# Nanobody design against the Fe2+/Zn2+ uptake regulation protein of Thermoanaerobacteraceae

Target sequence: MRKQEAIKKLKDHNYKLTPQRELILDIMLNQQGYLSVREIYEKVKEVFPQISIDTVYRNLSLLKNINILNETTIGNNIMYVMQKEIHNHTMKCLKCGKIFELNICPLELWINQIKDFEIVDHKIEIVGYCKDCRANKN

Starting nanobody, numbered sequentially along the chain: QVQLQESGGGLVQAGGSLRLSCAASGTISRIFMTGWYRQAPGKERELVAGITSSGLLNYADSVKSRFTISRDNAKNTVYLQMNSLKPEDTAVYYCAALDRDTFRWDYWGQGTQVTVSS

The two are predicted to dock like this:
Amino acid sequence: MRKQEAIKKLKDHNYKLTPQRELILDIMLNQQGYLSVREIYEKVKEVFPQISIDTVYRNLSLLKNINILNETTIGNNIMYVMQKEIHNHTMKCLKCGKIFELNICPLELWINQIKDFEIVDHKIEIVGYCKDCRANKN
Amino acid sequence: QVQLQESGGGLVQAGGSLRLSCAASGTISRIFMTGWYRQAPGKERELVAGITSSGLLNYADSVKSRFTISRDNAKNTVYLQMNSLKPEDTAVYYCAALDRDTFRWDYWGQGTQVTVSS
Repeated sequence: MRKQEAIKKLKDHNYKLTPQRELILDIMLNQQGYLSVREIYEKVKEVFPQISIDTVYRNLSLLKNINILNETTIGNNIMYVMQKEIHNHTMKCLKCGKIFELNICPLELWINQIKDFEIVDHKIEIVGYCKDCRANKN
Repeated sequence: QVQLQESGGGLVQAGGSLRLSCAASGTISRIFMTGWYRQAPGKERELVAGITSSGLLNYADSVKSRFTISRDNAKNTVYLQMNSLKPEDTAVYYCAALDRDTFRWDYWGQGTQVTVSS
């Protein structure tokens, strides 16, 4: 998702673009892969020293609820990434958190078996270990 | 590389005004946010005001309503208008720029002295 599209989504849901929200968007747009709440907080705190981690989490949750961000759990950590507008699925490395694209929808393998039902949306999460992390899984 | 050059500091009576300028040159596209820090003797630097890439403004509570940050994109220059100055505003004021890849204040000007006499 591009920055202007994210700003439009905020406005369409009657939310303001605040300096803190703009910074969070730019962090997420410029950083590849998933970031934890803590990682995002440390970057935001560098710019806005008096911000609380709760404020950062509330903004991340808001952005996830309006589909600007995607939320998941990797290990014991809540993680965030920019939502993709193209319907592609991703694979997450459980160790390093890197995102790898799957350029095929797994639902397409079974779509001919689904009858008398209008599919509007689906969610598929694929997790594992990338080649670099497979060697250090233990 | 980004270079920042401040100007406009000086001596002023309490209640007076000053306007600081920060001219940016070099790889301007590296800049995500420009801000003003100040450092009084024996104190840590504090962020006074900032302007984001989209033009949103942020102020420290101590200067809110008295200071105004603005930007002239044609000149790559950020201004800090300081009104109703108080002796506690006496400090070296630094222009700083946040790098869009590191999200750290990687670029700093030389600083300009602001002295507010009582």

Nothing was assayed: all structures and effects on binding are a model's predictions.

## CDR3 and the target's helices

The first mutant changed D to S at position 101 in CDR3, where the aspartate had grazed target Q31. Predicted binding was essentially unchanged, and the starting design remained the parent. S101 brushed target N30, while binder R100 gained a salt bridge with target D26 but approached the like-charged target K3, effects that may have cancelled.

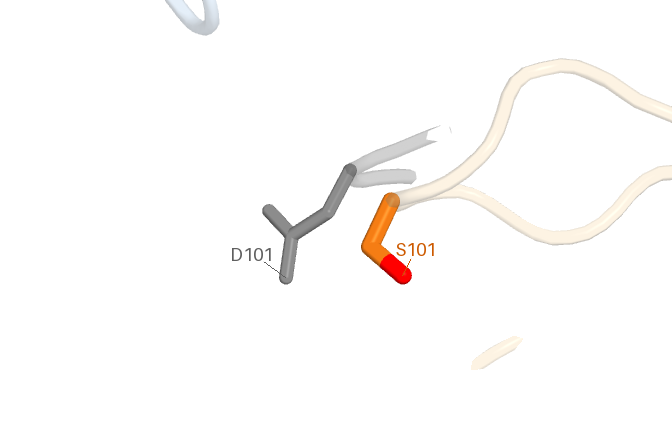
D to S at position 101, with the old side chain gray and the new one orange; target residues, blue in these close-ups, are too distant to appear here. The close-ups each come from a single predicted structure, whose polar contacts are dashed; the text follows the consensus of the predictions, so the two can differ.

The next mutant combined R to K at position 100, D to R at 101 and F to L at 103. R100 and D101 had lightly touched target N30 and Q31, respectively, while F103 had rested on target L23, D26, I27 and N30. The combination was predicted to impair binding and was dropped. The binder could not be placed reliably, leaving no contacts to show which substitution was responsible.

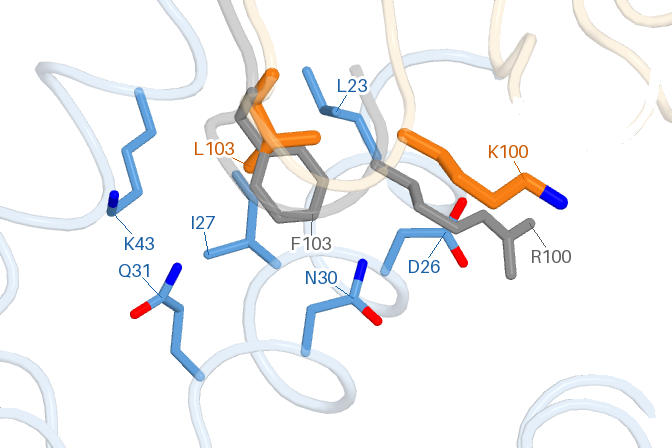
F to L at position 103 and R to K at 100, with target L23, D26, I27, N30, Q31 and K43.

L to Q at position 98 replaced a CDR3 leucine that had packed against target V47. This mutant was expected to be a much weaker binder and was set aside. Its binding mode was uncertain, but a polar amide would plausibly pay to shed water beside a valine that offers no side-chain hydrogen bond.

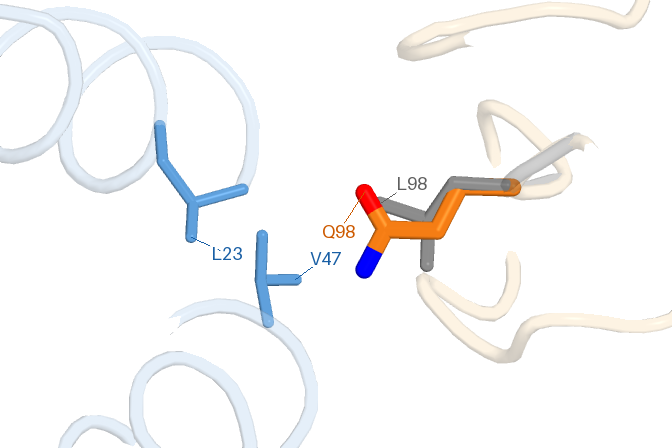
L to Q at position 98, laid onto the parent's pose, with target L23 and V47.

## CDR2 and the surface around target P19

T to H at position 52 and L to Q at 56, both in CDR2, came with D to E at 101. T52 had packed on target P19 and E22 and hydrogen-bonded to E22; L56 had covered target L17, T18 and P19; D101 had skimmed target Q31. The set was computed to be unfavorable and was not kept. No dependable pose emerged. Crowding at 52 or polarity at 56 could have contributed, but the substitutions were not separated.

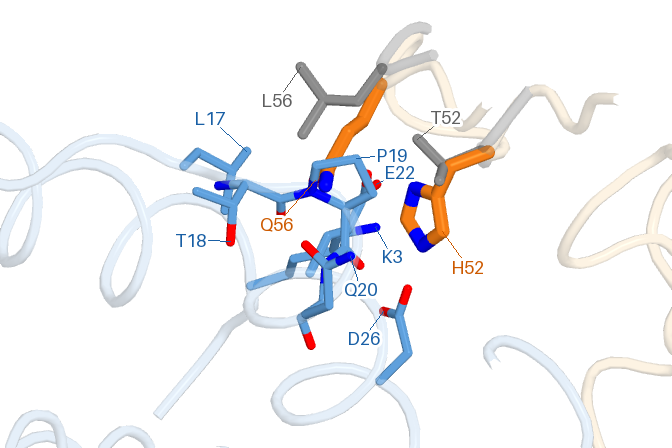
L to Q at position 56 and T to H at 52, laid onto the parent's pose, near target L17, P19 and E22.

Another mutant carried I to T at position 28 in CDR1, N to H at 58 in CDR2 and R to K at 100. I28 had made no consistent contact, N58 had packed on target P19 and F48, and R100 had just reached target N30. Together they were predicted to improve binding greatly, and all were carried into the new parent. H58 lay against target F48, and binder framework residue L47 gained packing on target P49. Neither T28 nor K100 held a lasting contact, making the histidine a candidate explanation, although this mutant alone could not establish that.

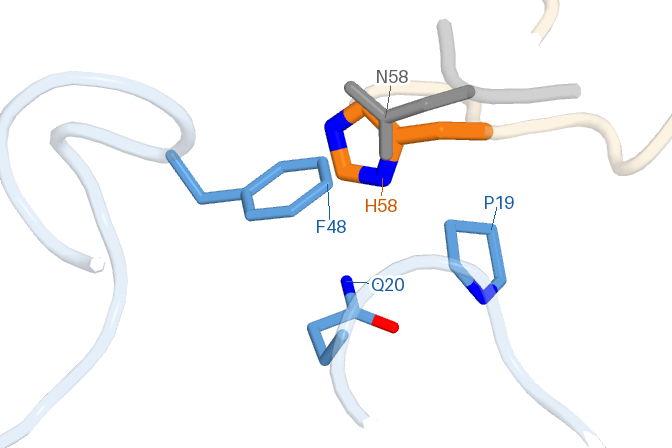
N to H at position 58, with target P19, Q20 and F48.

L to T at position 56 shortened a side chain that, in this parent, packed on target L17, P19 and E22. The substitution was expected to hurt binding, so leucine stayed. T56 touched target T18 and P19 and hydrogen-bonded to E22, but no longer reached L17. Binder L47 moved from target P49 to F48, and binder W105 lost its hydrogen bond to the target E46 backbone. The new polar contact apparently did not repay the lost nonpolar coverage.

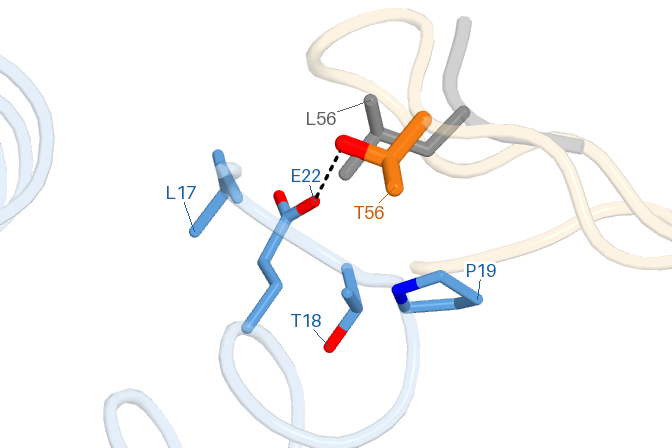
L to T at position 56, with target L17, T18, P19 and E22.

L to K at position 56 put a charge in place of the same leucine over target L17, P19 and E22. It was computed to be strongly unfavorable and was discarded. K56 still packed on L17 and P19 but formed no salt bridge with E22. Again, binder L47 left target P49 and binder W105 lost its bond to target E46. An unpaired charge probably suited this largely nonpolar patch poorly.

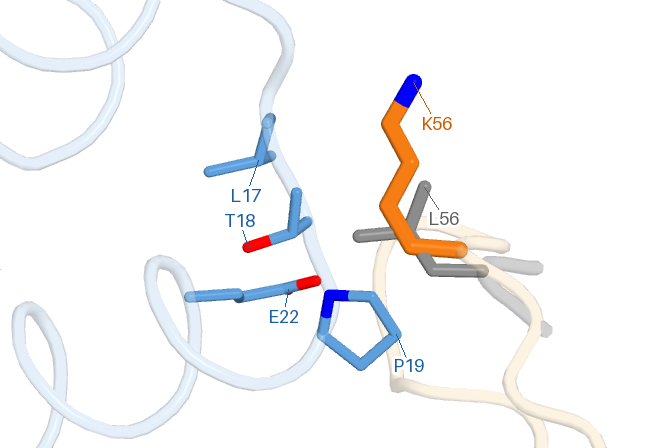
L to K at position 56, with target L17, T18, P19 and E22.

H to N at position 58 restored the starting residue in place of the histidine on target F48, leaving T28 and K100 intact. A much weaker binder was expected, and the parent kept H58. N58 packed on target P19 and F48, but the contact between binder L47 and target P49 disappeared. This reversion isolated histidine as important to the earlier predicted gain, perhaps because its flat ring fitted against F48 better than an amide did.

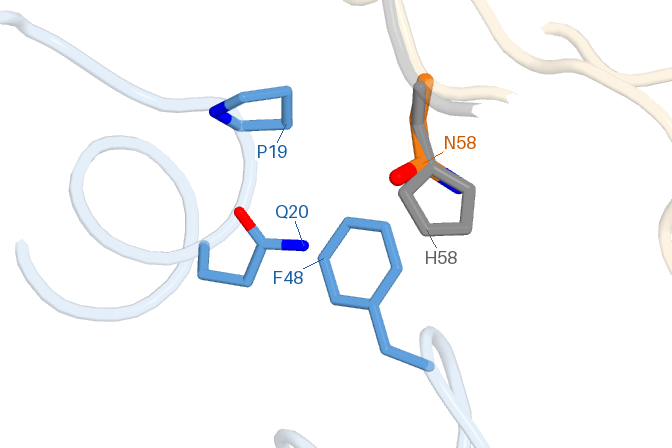
H to N at position 58, with target P19, Q20 and F48.

## Target E46 to P49 and the E22 anchor

W to L at position 105 in CDR3 removed a tryptophan that had packed on target V47 and hydrogen-bonded to the backbones of E46 and V47. The substitution was predicted to improve binding and entered the parent. L105 packed on target E46 and bonded to it through its own backbone. Binder Y37 gained a hydrogen bond to the target V47 backbone and packing on P49, and binder L47 met target F48, while binder F32 and M33 lost some packing. The smaller side chain may have let the framework settle closer.

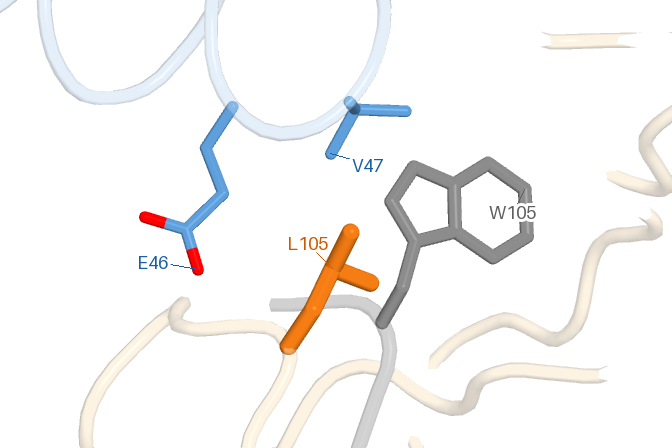
W to L at position 105, with target E46 and V47.

L to V at position 105 further shortened the residue lying against target E46. This was predicted to impair binding, and L105 was retained. V105 kept the backbone bond and packed on both target E46 and V47, while binder S53 lost hydrogen bonds to target K3, E22 and D26. Branching close to the backbone might have shifted the fit, but the local contacts did not explain the result.

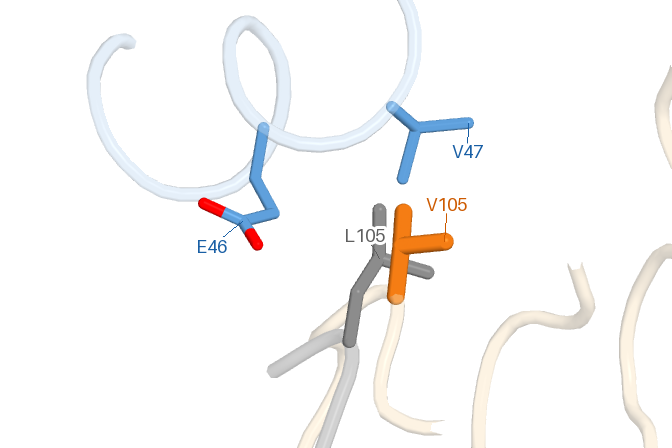
L to V at position 105, with target E46 and V47.

T to P at position 52 and S to P at 54 were combined with D to S at 101. T52 and S54 had hydrogen-bonded to target E22, T52 had also packed on P19 and E22, and the D101 backbone had bonded to target N30. The mutant was expected to hurt binding badly and went no further. P52 only grazed target P19 and D26, P54 made no stable contact, and the S101 backbone bonded to target Q31. Proline has neither a hydroxyl nor a backbone NH, so losing the bonds to E22 was a likely cause, though no substitution was isolated.

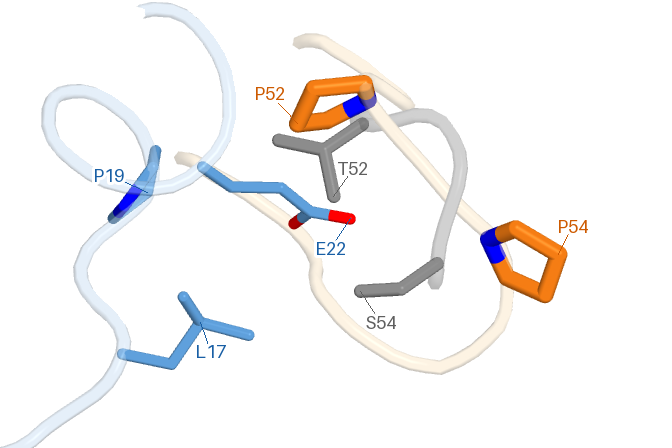
T to P at position 52 and S to P at 54, with target L17, P19 and E22.

L to V at position 98 trimmed the leucine packed against target V47. The result was expected to be a stronger binder and became the parent. V98 held that contact, binder F32 regained target E22 and L23, and binder M33 packed on target V47, although binder S53 lost its bonds to target K3, E22 and D26. Unlike glutamine, valine kept the site nonpolar, and its compactness probably let neighboring residues approach.

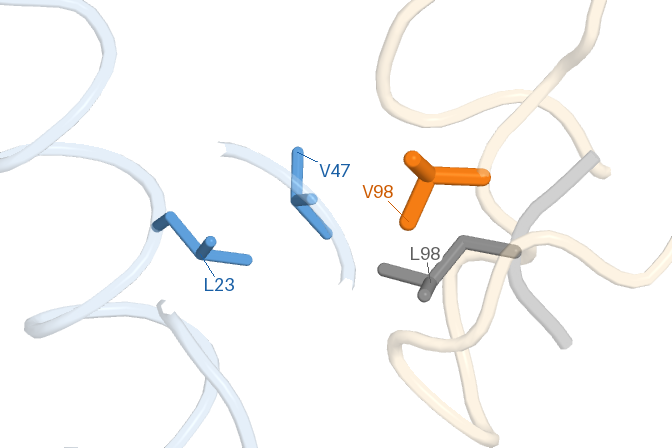
L to V at position 98, with target L23 and V47.

## CDR2 and CDR3 across the site

One mutant joined L to I at position 56, V to L at 98 and L to W at 105. The old residues had packed on target L17, P19 and E22 (L56), V47 (V98) and E46 (L105). It was computed to be very unfavorable and was rejected. The binder shifted: I56 lay on target E22 and L23, L98 had no persistent contact, W105 hydrogen-bonded to target E46, and binder Y37 lost target V47 and P49. Because L98 and W105 had coexisted in earlier parents, suspicion fell on the shape of isoleucine, without proof.

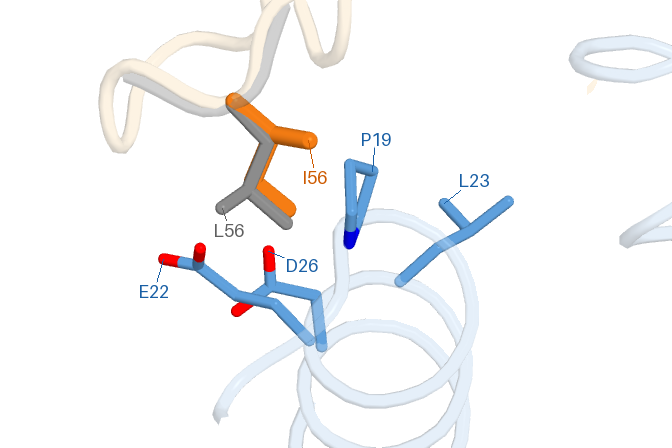
L to I at position 56, with the parent laid onto the new pose, near target P19, E22, L23 and D26.

L to I at position 56 was also combined with L to T at 57 and R to E at 104. L56 had covered target L17, P19 and E22, L57 had brushed P19, and R104 had packed on and formed a salt bridge with target E46. These substitutions were predicted to impair binding severely, and the parent stood. No convincing complex was obtained. E104 would be expected to repel target E46, but I56 was also a suspect.

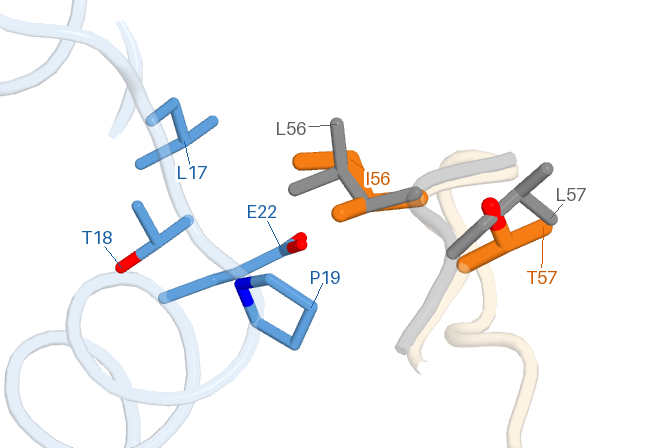
L to I at position 56 and L to T at 57, with target L17, T18, P19 and E22.

L to I at position 57 was tried with F to L at 103 and L to W at 105. L57 had glanced off target P19, F103 had covered target L23, D26, I27 and N30, and L105 had packed on and bonded to target E46. The combination was expected to help binding, and all of it was kept. I57 still only brushed P19, and L103 retained L23, D26 and I27. W105 again packed on target V47 and bonded to the E46 and V47 backbones. Binder L47 regained target P49, while binder Y37 lost V47 and P49. No single substitution could be credited, though the return of tryptophan suggested that the preference at 105 depended on its neighbors.

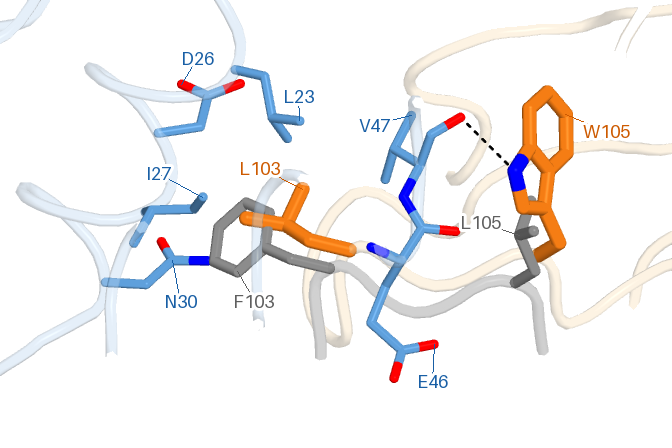
F to L at position 103 and L to W at 105, with target L23, D26, I27, N30, E46 and V47.

## The whole interface

That last mutant was the best design overall, with a confidently modelled interface and far better predicted binding than the start. It differed from the start by T28, I57, H58, V98, K100 and L103.

Final sequence: QVQLQESGGGLVQAGGSLRLSCAASGTTSRIFMTGWYRQAPGKERELVAGITSSGLIHYADSVKSRFTISRDNAKNTVYLQMNSLKPEDTAVYYCAAVDKDTLRWDYWGQGTQVTVSS

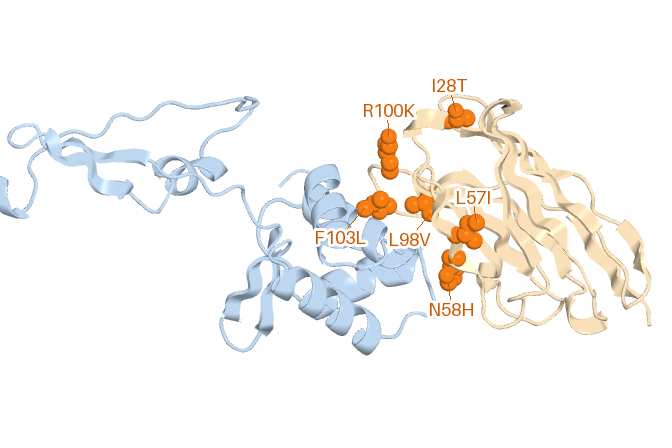
The final complex, with the target pale blue, the binder pale orange and side chains that differ from the start as orange spheres.

The predictions favored nonpolar packing around a polar anchor. In CDR2, that meant small hydrogen-bond donors at 52 and 54 for target E22, leucine at 56 over target L17 and P19, and histidine at 58 against target F48. In the final model, H58 also packed on target P19 and bonded to Q20, while binder M33 and L47 covered target F48.

Elsewhere, the predictions favored a compact nonpolar residue at 98 against target V47, and hydrophobic side chains at 32 and 103 along the target helix bearing L23 and D26. Position 105 accepted leucine or tryptophan, depending on context, beside target E46 and V47.

Single substitutions argued against glutamine at 98, threonine or lysine at 56, asparagine at 58 and valine at 105. Prolines at 52 and 54, isoleucine at 56, arginine at 101 and glutamate at 104 appeared only in unfavorable combinations, so the predicted case for avoiding them was less certain.